Biochemist: Our target is the tRNA s(4)U8 sulfurtransferase from Euryarchaeota, an enzyme of tRNA modification, and the binder is a nanobody. Structures and binding outcomes here all come from computation, not from measurement, so each one is a prediction. Residues are numbered sequentially along each chain.
Target sequence: MFWAHIKLFKSILIPFIMEQMKEFLLVTTPTARQFDGIWEVEWALEGEIFEIKKTKFKGVLLVKCKNAKKAANMLRDYETSAIHRVLPFDRYINTDMNLITVEATDVALPKIFKSDTFAVRCKKRGKANFKSQDIEREIGAKIVEATGAKVNLEDPDIKVIIQVIDKKTGISVLKREEIIRKDVLEEDADSF
Starting nanobody: EVQLVESGGGLVQPGGSLRLSCAASDYTLSDFPVGWYRQAPGKGREFVAAILTGGTTFYADSVKGRFTISRDNSKNTVYLQMNSLRAEDTAVYYCAAGGDSYGDKEYWGQGTQVTVSS

Folding the sequences together gives this model.
């Protein structure tokens, strides 16, 4: 009953609901456990409207949803075995060094104050025409100029996280306590 | 061509047991999560149990303690041991593997009927 109603709902109302889903989060898994991660996302987000996209990079998943922070917290709170990281994006944009610099700075300014420390970290997947270190330096310089905040690479109060996924880039500005890392479990069930 | 074939359904009295099997062709079940779903007449398909590639299992609350999912990789087969069966367990049981968004799975079997009746 529930699944039958969900399928009918999806086929009739999905175009309307998809217009309202504008946020993304990143979920990472071991390469070999990508499908396990998909099932765990589906369980953790039961009752939410979302779409899971496999990227061309195995173990790198995108979840499209209405509220990426809420979905990330639901995943944090759900016991999983195949998920490493859960990263809600503040922005999901075309990959371009100048655009990334502008958008990352724009997200960071209301969140990073002079008394804070921060670090910029870029993970690049694909063939973008810039080095991770260059974009980290450029964004870091812009944030220091605008806020007066200090860089602390080892233990920042706030991370500016840049995830380049080929032609698209996710940007997250997160406090230390908002960063989600999960344990990947290798325990077998009694399957023999 | 990938096929999932369920077997082991039948008629059983309340309190009885059945073991369902899901055998796959052209698809290595050990590389993917595999699960059991069921559909009673006039109702939607509901989740029953799953086994992940790492061996972790998950059960719907309604079947915890009564049903056990397991896998025999040498036979490319997943099992559902159903004990202490009740009338409300009456349904067509489907095996599913892989997945996409919205709960749709990449492959589904044709189903096997389980009827629990006195």
């Amino acid at each position: 009953m529930f699944w039958a109603h969900i399928k009918l709902f999806k086929s009739i109302l999905i175009p309307f609901i998809m217009e309202q889903m504008k946020e993304f989060l990143l979920v990472t898994t071991p390469t070999a456990r990508q499908f396990d991660g998909i099932w765990e996302v589906e369980w953790a987000l039961e009752g939410e409207i979302f779409e899971i996209k496999k990227t061309k990079f195995k173990g790198v998943l995108l979840v499209k949803c209405k509220n990426a922070k809420k979905a990330a917290n639901m995943l944090r709170d759900y016991e999983t075995s195949a998920i490493h990281r859960v990263l809600p994006f503040d922005r999901y944009i075309n990959t371009d060094m100048n655009l990334i610099t502008v958008e990352a700075t724009d997200v960071a300014l209301p969140k990073i104050f002079k008394s804070d420390t921060f670090a910029v970290r870029c993970k690049k997947r694909g063939k973008a025409n810039f080095k991770s270190q260059d974009i980290e330096r450029e964004i870091g310089a812009k944030i220091v100029e605008a806020t007066g905040a200090k860089v602390n690479l080892e233990d920042p109060d706030i991370k500016v996280i840049i995830q380049v996924i080929d032609k698209k880039t996710g940007i997250s500005v997160l406090k230390r306590e908002e960063i989600i890392r999960k344990d990947v479990l290798e325990e077998d069930a009694d399957s023999f | 061509e990938v096929q999932l074939v369920e077997s082991g359904g039948g008629l059983v009295q309340p309190g009885g047991s059945l073991r369902l099997s899901c055998a796959a062709s052209d698809y290595t079940l050990s590389d993917f999560p595999v699960g059991w779903y069921r559909q009673a007449p006039g109702k939607g398909r509901e989740f029953v149990a799953a086994i992940l590639t790492g061996g972790t299992t998950f059960y719907a609350d309604s079947v915890k303690g009564r049903f056990t999912i397991s896998r025999d990789n040498s036979k490319n087969t997943v099992y559902l041991q159903m004990n202490s069966l009740r009338a409300e367990d009456t349904a067509v049981y489907y095996c599913a593997a892989g997945g996409d968004s919205y709960g749709d799975k990449e492959y589904w079997g044709q189903g096997t009927q389980v009827t629990v009746s006195s």
How does the starting design sit?

Structural biologist: It is modelled against a helix whose exposed face is rich in aromatic and acidic residues: the target's Phe35, Asp36, Trp39, Glu40, Glu42 and Trp43. From the binder's CDR1, Phe32 packs on Phe35, and Pro33 on Phe35 and Trp39. From CDR2, Ala50, Leu52 and Phe58 all reach Trp43, and Thr53 hydrogen-bonds to Asp36. In CDR3, Gly98 makes a backbone hydrogen bond to Trp39, and Lys105 forms a salt bridge with Glu42. Framework residues Arg45 and Phe47 pack on Trp3 and Trp43.

Biochemist: I wonder if you could help me understand the effect of a triple edit on how well the binder recognises the target: phenylalanine 32 to histidine, leucine 52 to isoleucine and glutamate 106 to aspartate.

Structural biologist: Recognition suffers badly in the predictions, so the starting design stays the best. Phe32 and Leu52 had packed on the helix, while Glu106 had no steady contact. With all three changed, the model finds no placement it trusts. Histidine is more polar than phenylalanine, which may suit Phe35 less well, but the three effects can't be separated.

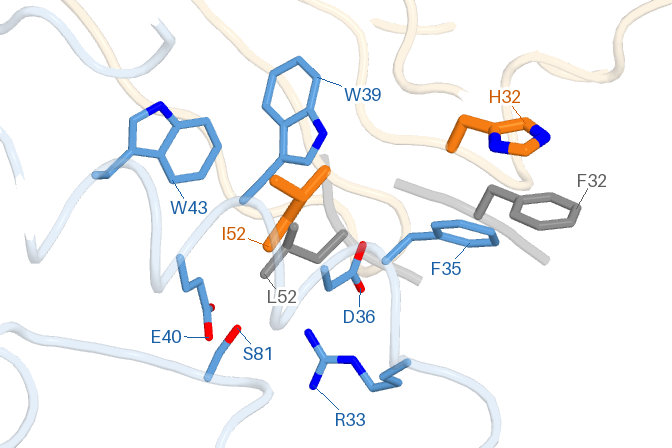
Phenylalanine 32 to histidine and leucine 52 to isoleucine, old side chains gray and new ones orange, near the target's Phe35, Asp36, Trp39 and Trp43 in blue. These views use one predicted model apiece and draw its polar contacts as dashes; a bond that most other predictions lack is treated as absent in the text.

Biochemist: Does the valine 34 to leucine variant, a CDR1 edit, retain less affinity for the target than the best design so far?

Structural biologist: Yes, it is predicted to retain far less, and it is not carried forward. Val34 only grazes the target's Trp39, and with leucine the pose becomes unreliable. So small a contact doesn't explain so large a drop. Leucine's slightly greater size may be poorly tolerated here, but that is an inference.

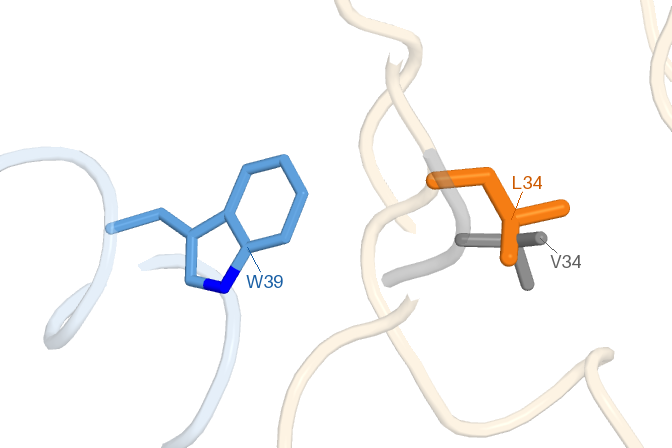
Valine 34 to leucine, beside the target's Trp39.

Biochemist: Say whether phenylalanine 58 to lysine, at the end of CDR2, raises binding.

Structural biologist: It does, by a large predicted margin, and this becomes the best design so far. Phe58 packed on the target's Trp43. Lys58 still packs there and adds a hydrogen bond to Tyr78. Probably lysine's long carbon chain keeps the greasy contact while its charged end gains a polar one.

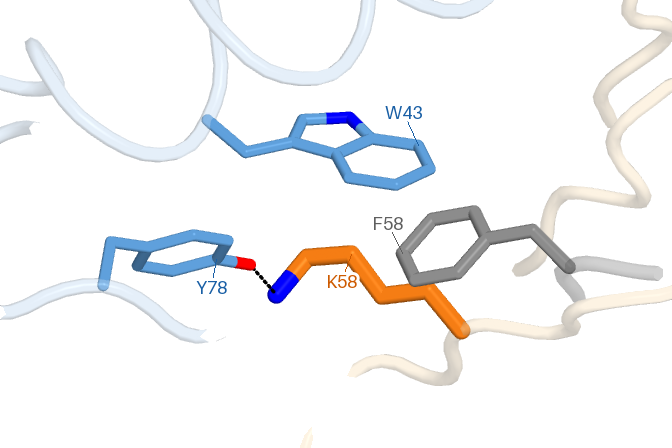
Phenylalanine 58 to lysine, with the target's Trp43 and Tyr78.

Biochemist: Would the glycine 35 to serine variant, in CDR1, bind the target less well than the best design so far?

Structural biologist: Yes, less well, according to the predictions, so glycine stays. Gly35 had only a slight contact with Trp39, and Ser35 packs on it properly. Leu52 also gains packing on Trp39, and Tyr102 on Phe50. But Phe47 loses its packing on Trp43, and Lys58 its hydrogen bond to Tyr78. Even a small side chain at 35 may disturb its neighbours.

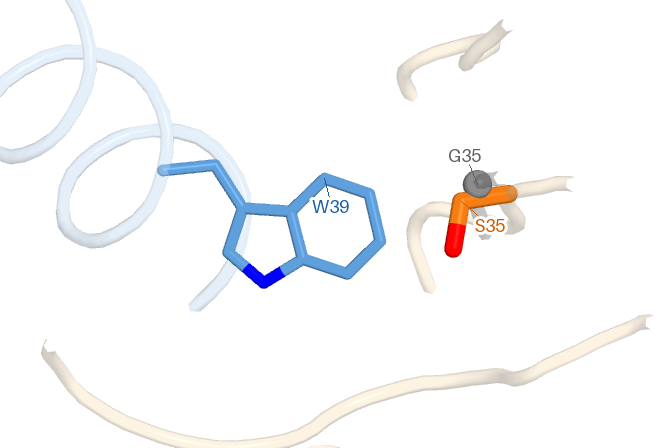
Glycine 35 to serine, beside the target's Trp39.

Biochemist: I'd be very thankful if you could tell me whether another triple edit loses or gains affinity relative to the best design so far: leucine 52 to asparagine in CDR2, with glycine 98 to valine and serine 101 to tyrosine in CDR3.

Structural biologist: It loses a great deal of predicted affinity, and the best design is unchanged. Leu52 had packed on Asp36, Glu40 and Trp43, Gly98 had its backbone hydrogen bond to Trp39, and Ser101 made only light contact around Glu51 to Lys53. The new version gives no dependable pose. Polar asparagine is a plausible misfit against Trp43, though any of the three could be at fault.

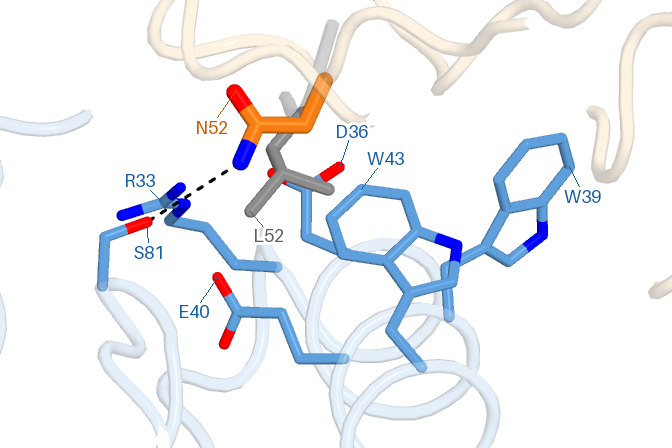
Leucine 52 to asparagine, among the target's Asp36, Trp39, Glu40 and Trp43.

Biochemist: Would ordering glycine 98 to proline, in CDR3, give me a better binder than I have now?

Structural biologist: Yes, a better binder is predicted, and this edit is carried forward. Gly98's backbone hydrogen bond to Trp39 gives way to Pro98 packing on both Phe35 and Trp39. The pose shifts, and there is a cost: Phe47 leaves Trp43, and Lys105 loses both its packing on Trp39 and its salt bridge with Glu42. The likely gain is proline's nonpolar ring set against two aromatic residues.

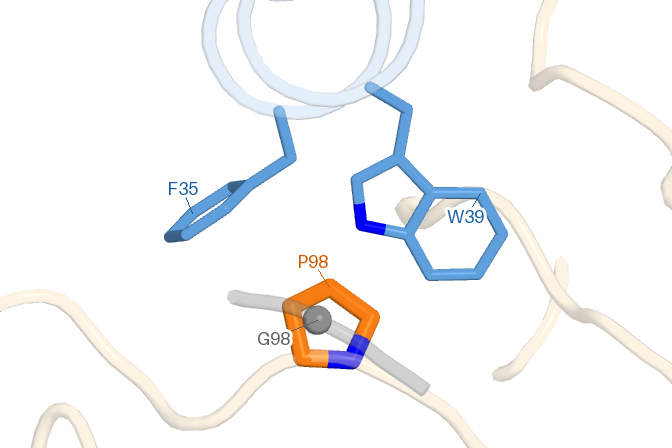
Glycine 98 to proline, with the target's Phe35 and Trp39.

Biochemist: Next, tyrosine 102 to valine, also in CDR3. What does it do to recognition?

Structural biologist: Recognition looks essentially the same in the predictions, so the best design stays as it was. Tyr102 had no steady contact in the current pose. Val102 packs on the target's Ile38 and Lys54, yet that brings no predicted benefit. These contacts may simply be too peripheral to matter.

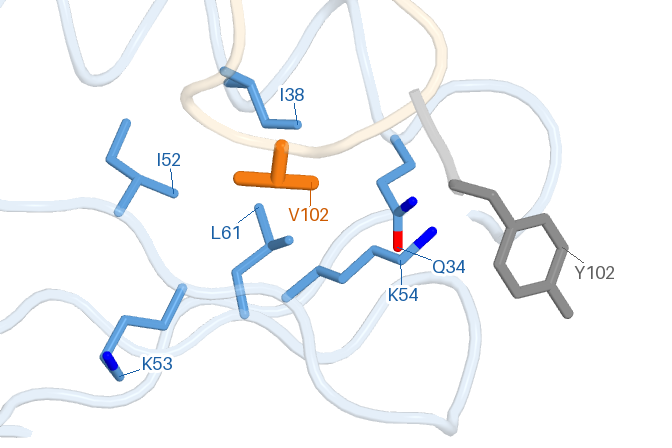
Tyrosine 102 to valine, near the target's Ile38 and Lys54, with the old binder laid onto the new pose.

Biochemist: Back to CDR1. Does the glycine 35 to tryptophan variant retain less affinity than the best design so far?

Structural biologist: Yes, far less is expected, and it is set aside. Trp35 does pack on the target's Trp39, and Phe47 and Leu52 join it there. Meanwhile Ala50 loses Trp43, and Thr56 loses Ser81. The large ring probably crowds the interface, so extra contact with Trp39 doesn't amount to a better fit.

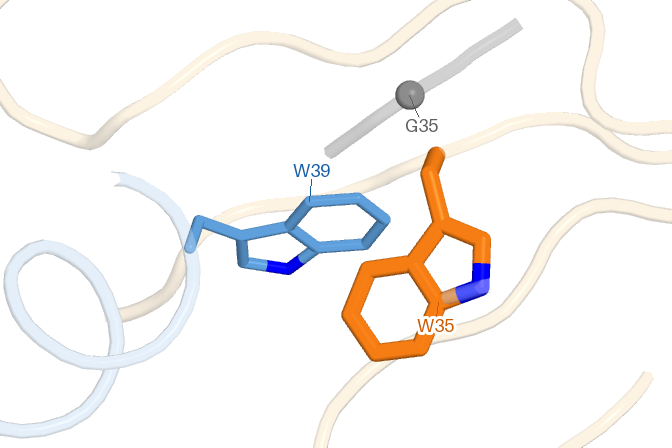
Glycine 35 to tryptophan, beside the target's Trp39.

Biochemist: Say whether glycine 54 to alanine, in the CDR2 loop, raises binding.

Structural biologist: It doesn't; predicted binding is flat, and glycine is kept. Gly54 shared a backbone-to-backbone hydrogen bond with the target's Glu187. Ala54 loses it and makes only light contacts with Arg33, Asp36, Leu185 and Glu187. The pose shifts and Tyr102 now packs on Lys54. That hydrogen bond seems to contribute little by itself.

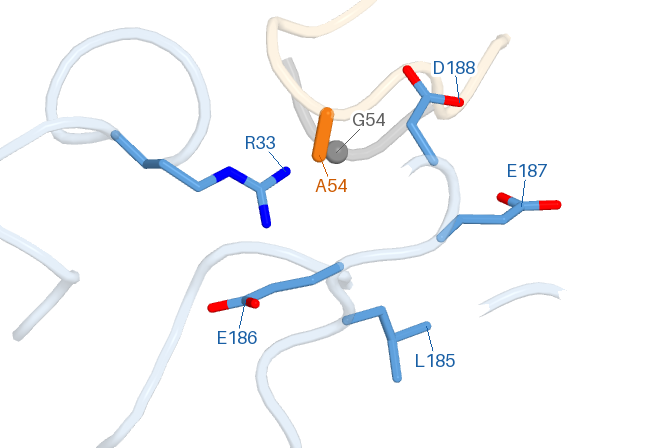
Glycine 54 to alanine, near the target's Arg33, Leu185 and Glu187.

Biochemist: Would the glycine 35 to tyrosine variant bind the target less well than the best design so far?

Structural biologist: Yes, much less well by prediction, so the best design stands. Gly35's slight touch on Trp39 is replaced by no reliable pose at all. As with tryptophan, the bulk of the ring is the likeliest problem.

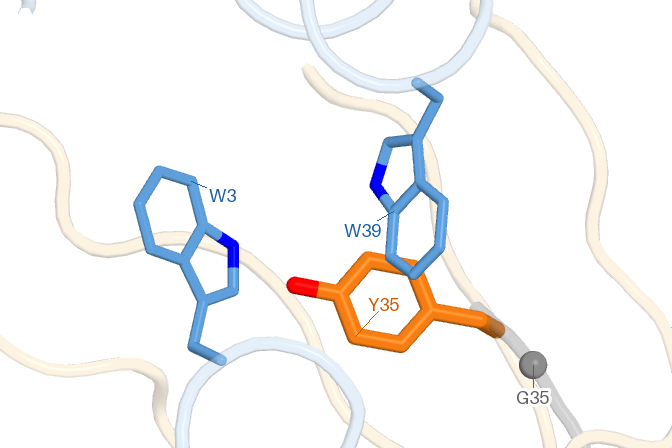
Glycine 35 to tyrosine, with the target's Trp3 and Trp39.

Biochemist: Now three edits across CDR1 and CDR2: proline 33 to glycine, leucine 52 to aspartate and glycine 54 to alanine. Is affinity lost or gained?

Structural biologist: Affinity is lost, and heavily, in the predictions; nothing is carried forward. Pro33 had packed on Phe35 and Trp39, and Leu52 on Asp36, Glu40 and Trp43. The model no longer places the binder with confidence. Aspartate would put a negative charge near Asp36 and Glu40, a likely source of repulsion. Alanine 54 was neutral alone, but the shares of the other two edits remain unknown.

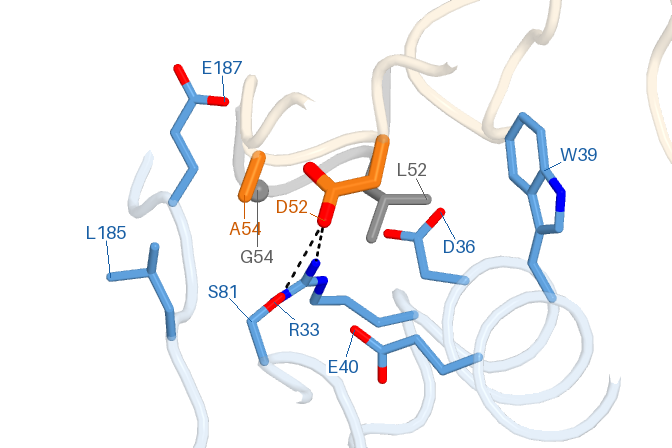
Leucine 52 to aspartate and glycine 54 to alanine, near the target's Asp36, Glu40 and Glu187.

Biochemist: Would ordering aspartate 31 to asparagine, glycine 35 to phenylalanine and glycine 54 to proline together give me a better binder than I have now?

Structural biologist: No, a far worse binder is predicted, and the best design remains. Asp31 barely met the target's Ala32, Gly35 grazed Trp39, and Gly54 had its backbone bond to Glu187. None of the replacements has a trustworthy pose. Phenylalanine 35 is a reasonable suspect, since other large rings failed there alone, but this combination can't prove it.

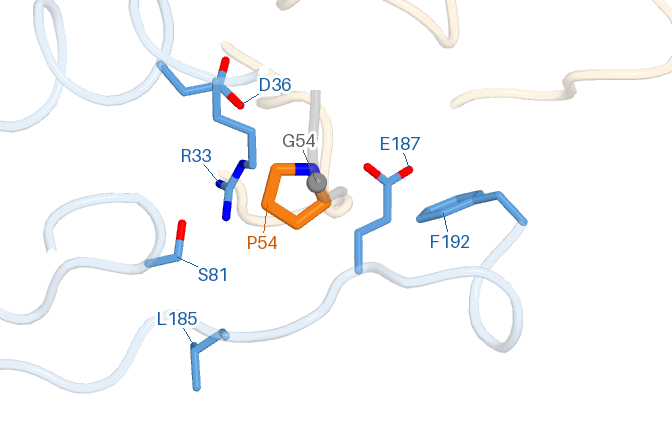
Glycine 54 to proline, near the target's Arg33, Leu185 and Glu187.

Biochemist: I wonder about three CDR2 edits made together: threonine 53 to valine, glycine 54 to proline and threonine 56 to isoleucine. How do they affect recognition?

Structural biologist: Recognition improves in the predictions, and the trio becomes the best design so far. Val53 keeps the backbone hydrogen bond to Asp36 and the packing on it, losing only threonine's second hydrogen bond. Pro54 packs on Arg33 in place of the Glu187 bond, and Ile56 swaps Ser81 for Leu185. The pose shifts: Phe47 packs on Trp43 again, Pro33 reaches Asp36 and Tyr102 reaches Lys54, while Leu52 leaves Glu40. More nonpolar surface may help, but the credit belongs to the trio.

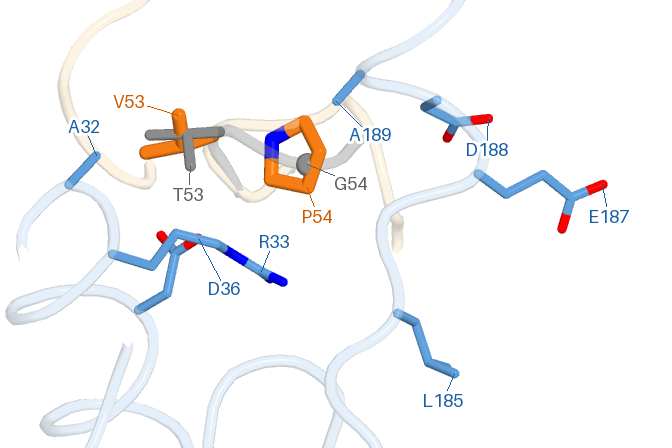
Threonine 53 to valine and glycine 54 to proline, near the target's Arg33, Asp36 and Glu187.

Biochemist: Does the valine 53 to tyrosine variant retain less affinity than this new best?

Structural biologist: Yes, it is predicted to retain less, so valine stays. Tyr53 keeps the backbone hydrogen bond to Asp36, but its side chain packs on Ala32 and Arg33 instead of Asp36. Ile56 gains packing on Glu187. Tyrosine is probably too large to sit where valine does.

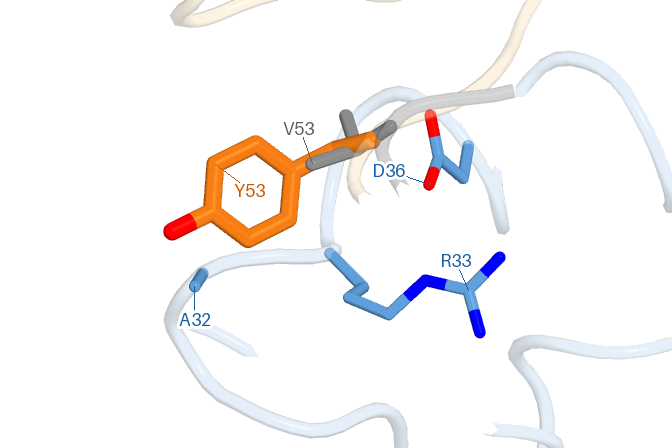
Valine 53 to tyrosine, with the target's Ala32, Arg33 and Asp36.

Biochemist: Say whether leucine 52 to tyrosine, isoleucine 56 to valine and lysine 58 to valine, all in CDR2, raise binding together.

Structural biologist: They don't; they lower it sharply in the predictions, and the best design is unchanged. Leu52 had packed on Asp36 and Trp43, Ile56 on Leu185, and Lys58 on Trp43 with its hydrogen bond to Tyr78. The modelled pose is now unreliable. Valine 58 cannot make a side-chain hydrogen bond to Tyr78, which may be part of the loss, but the edits aren't separated.

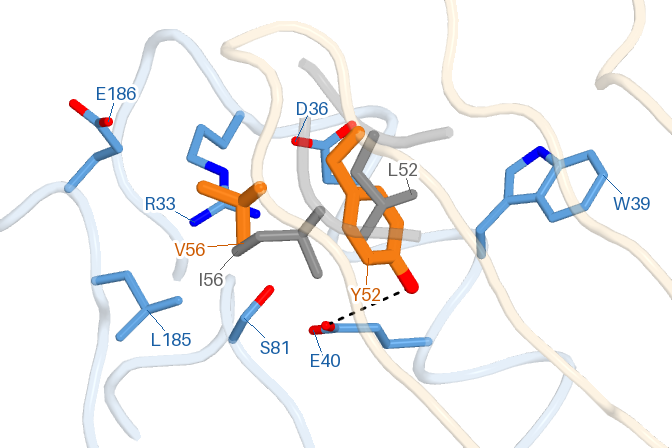
Leucine 52 to tyrosine and isoleucine 56 to valine, near the target's Asp36, Trp39 and Leu185.

Biochemist: Would the tyrosine 102 to serine variant bind less well than the best design so far?

Structural biologist: No, about as well, by prediction, and tyrosine is kept. Tyr102 packed on the target's Lys54; Ser102 hardly meets it. Losing that packing costs nothing visible, which suggests the contact carries little weight.

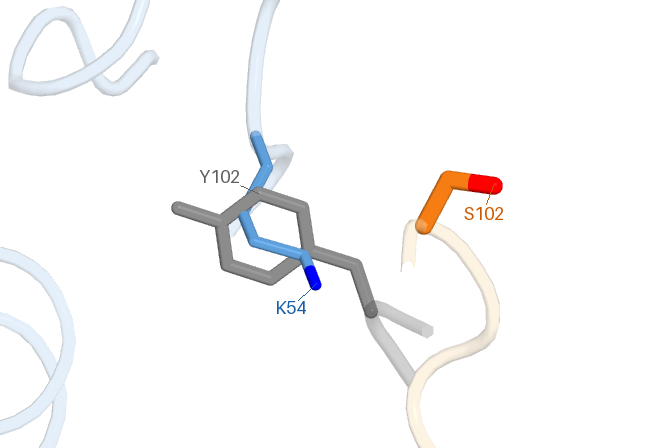
Tyrosine 102 to serine, near the target's Lys54, with the old binder laid onto the new pose.

Biochemist: And leucine 52 to phenylalanine, glycine 55 to isoleucine and tyrosine 102 to phenylalanine, taken together: is affinity lost or gained?

Structural biologist: Affinity is lost, by a wide predicted margin, and the best design stands. Phe52 touches more of the helix than leucine did, adding Trp39 and Glu40. Ile55 only brushes Glu187 and Asp188, and Phe102 only brushes Lys54. But the pose shifts, Ala50 loses both Trp39 and Trp43, and Pro54 loses Arg33. Added bulk may be pushing neighbours out of place, though no single edit can be blamed.

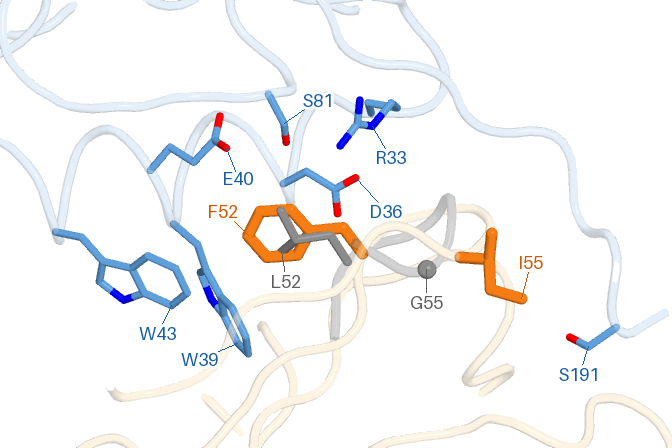
Leucine 52 to phenylalanine and glycine 55 to isoleucine, near the target's Asp36, Trp39, Glu40 and Trp43.

Biochemist: So which design comes out best overall?

Structural biologist: The one carrying lysine 58, proline 98, valine 53, proline 54 and isoleucine 56. It is predicted to bind far better than the starting design, with a confidently modelled interface.
Final nanobody: EVQLVESGGGLVQPGGSLRLSCAASDYTLSDFPVGWYRQAPGKGREFVAAILVPGITKYADSVKGRFTISRDNSKNTVYLQMNSLRAEDTAVYYCAAPGDSYGDKEYWGQGTQVTVSS

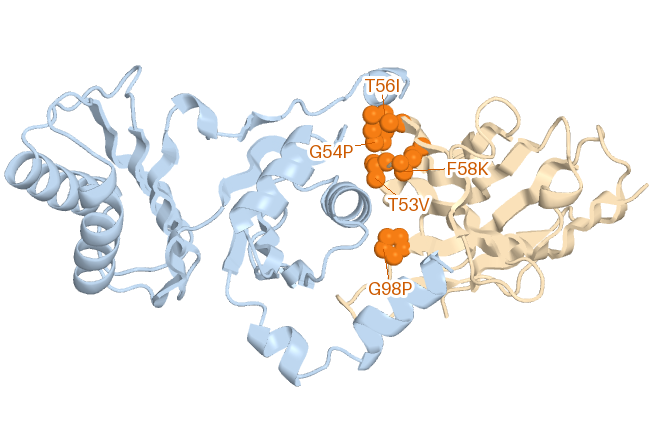
The whole final complex, target pale blue and binder pale orange, with the side chains that differ from the start as orange spheres.

Biochemist: What does this target want from a binder?

Structural biologist: The predictions favor a compact, mostly nonpolar surface against Phe35, Trp39 and Trp43, with a few well-placed polar contacts around it. Position 58 wants lysine, which packs on Trp43 and bonds to Tyr78. Position 98 favors proline against Phe35 and Trp39; valine failed there only alongside other edits, so it isn't ruled out.

Keep position 35 as glycine: serine, tyrosine and tryptophan each do worse alone. Keep valine at 34, where even leucine is costly. Leucine at 52 looks best left alone, since every set of edits replacing it fails, though it was never tested singly. Phe32 and Pro33 also pack on the helix, and their replacements failed only in company.

In CDR2, valine 53, proline 54 and isoleucine 56 work as a set, and tyrosine is a poor substitute at 53. Position 102 is tolerant: valine and serine change little. Above all, avoid bulk at tight positions and negative charge near Asp36 and Glu40, the latter an inference from chemistry more than from an isolated test. And don't just count contacts: several edits gain some and are still predicted to bind worse.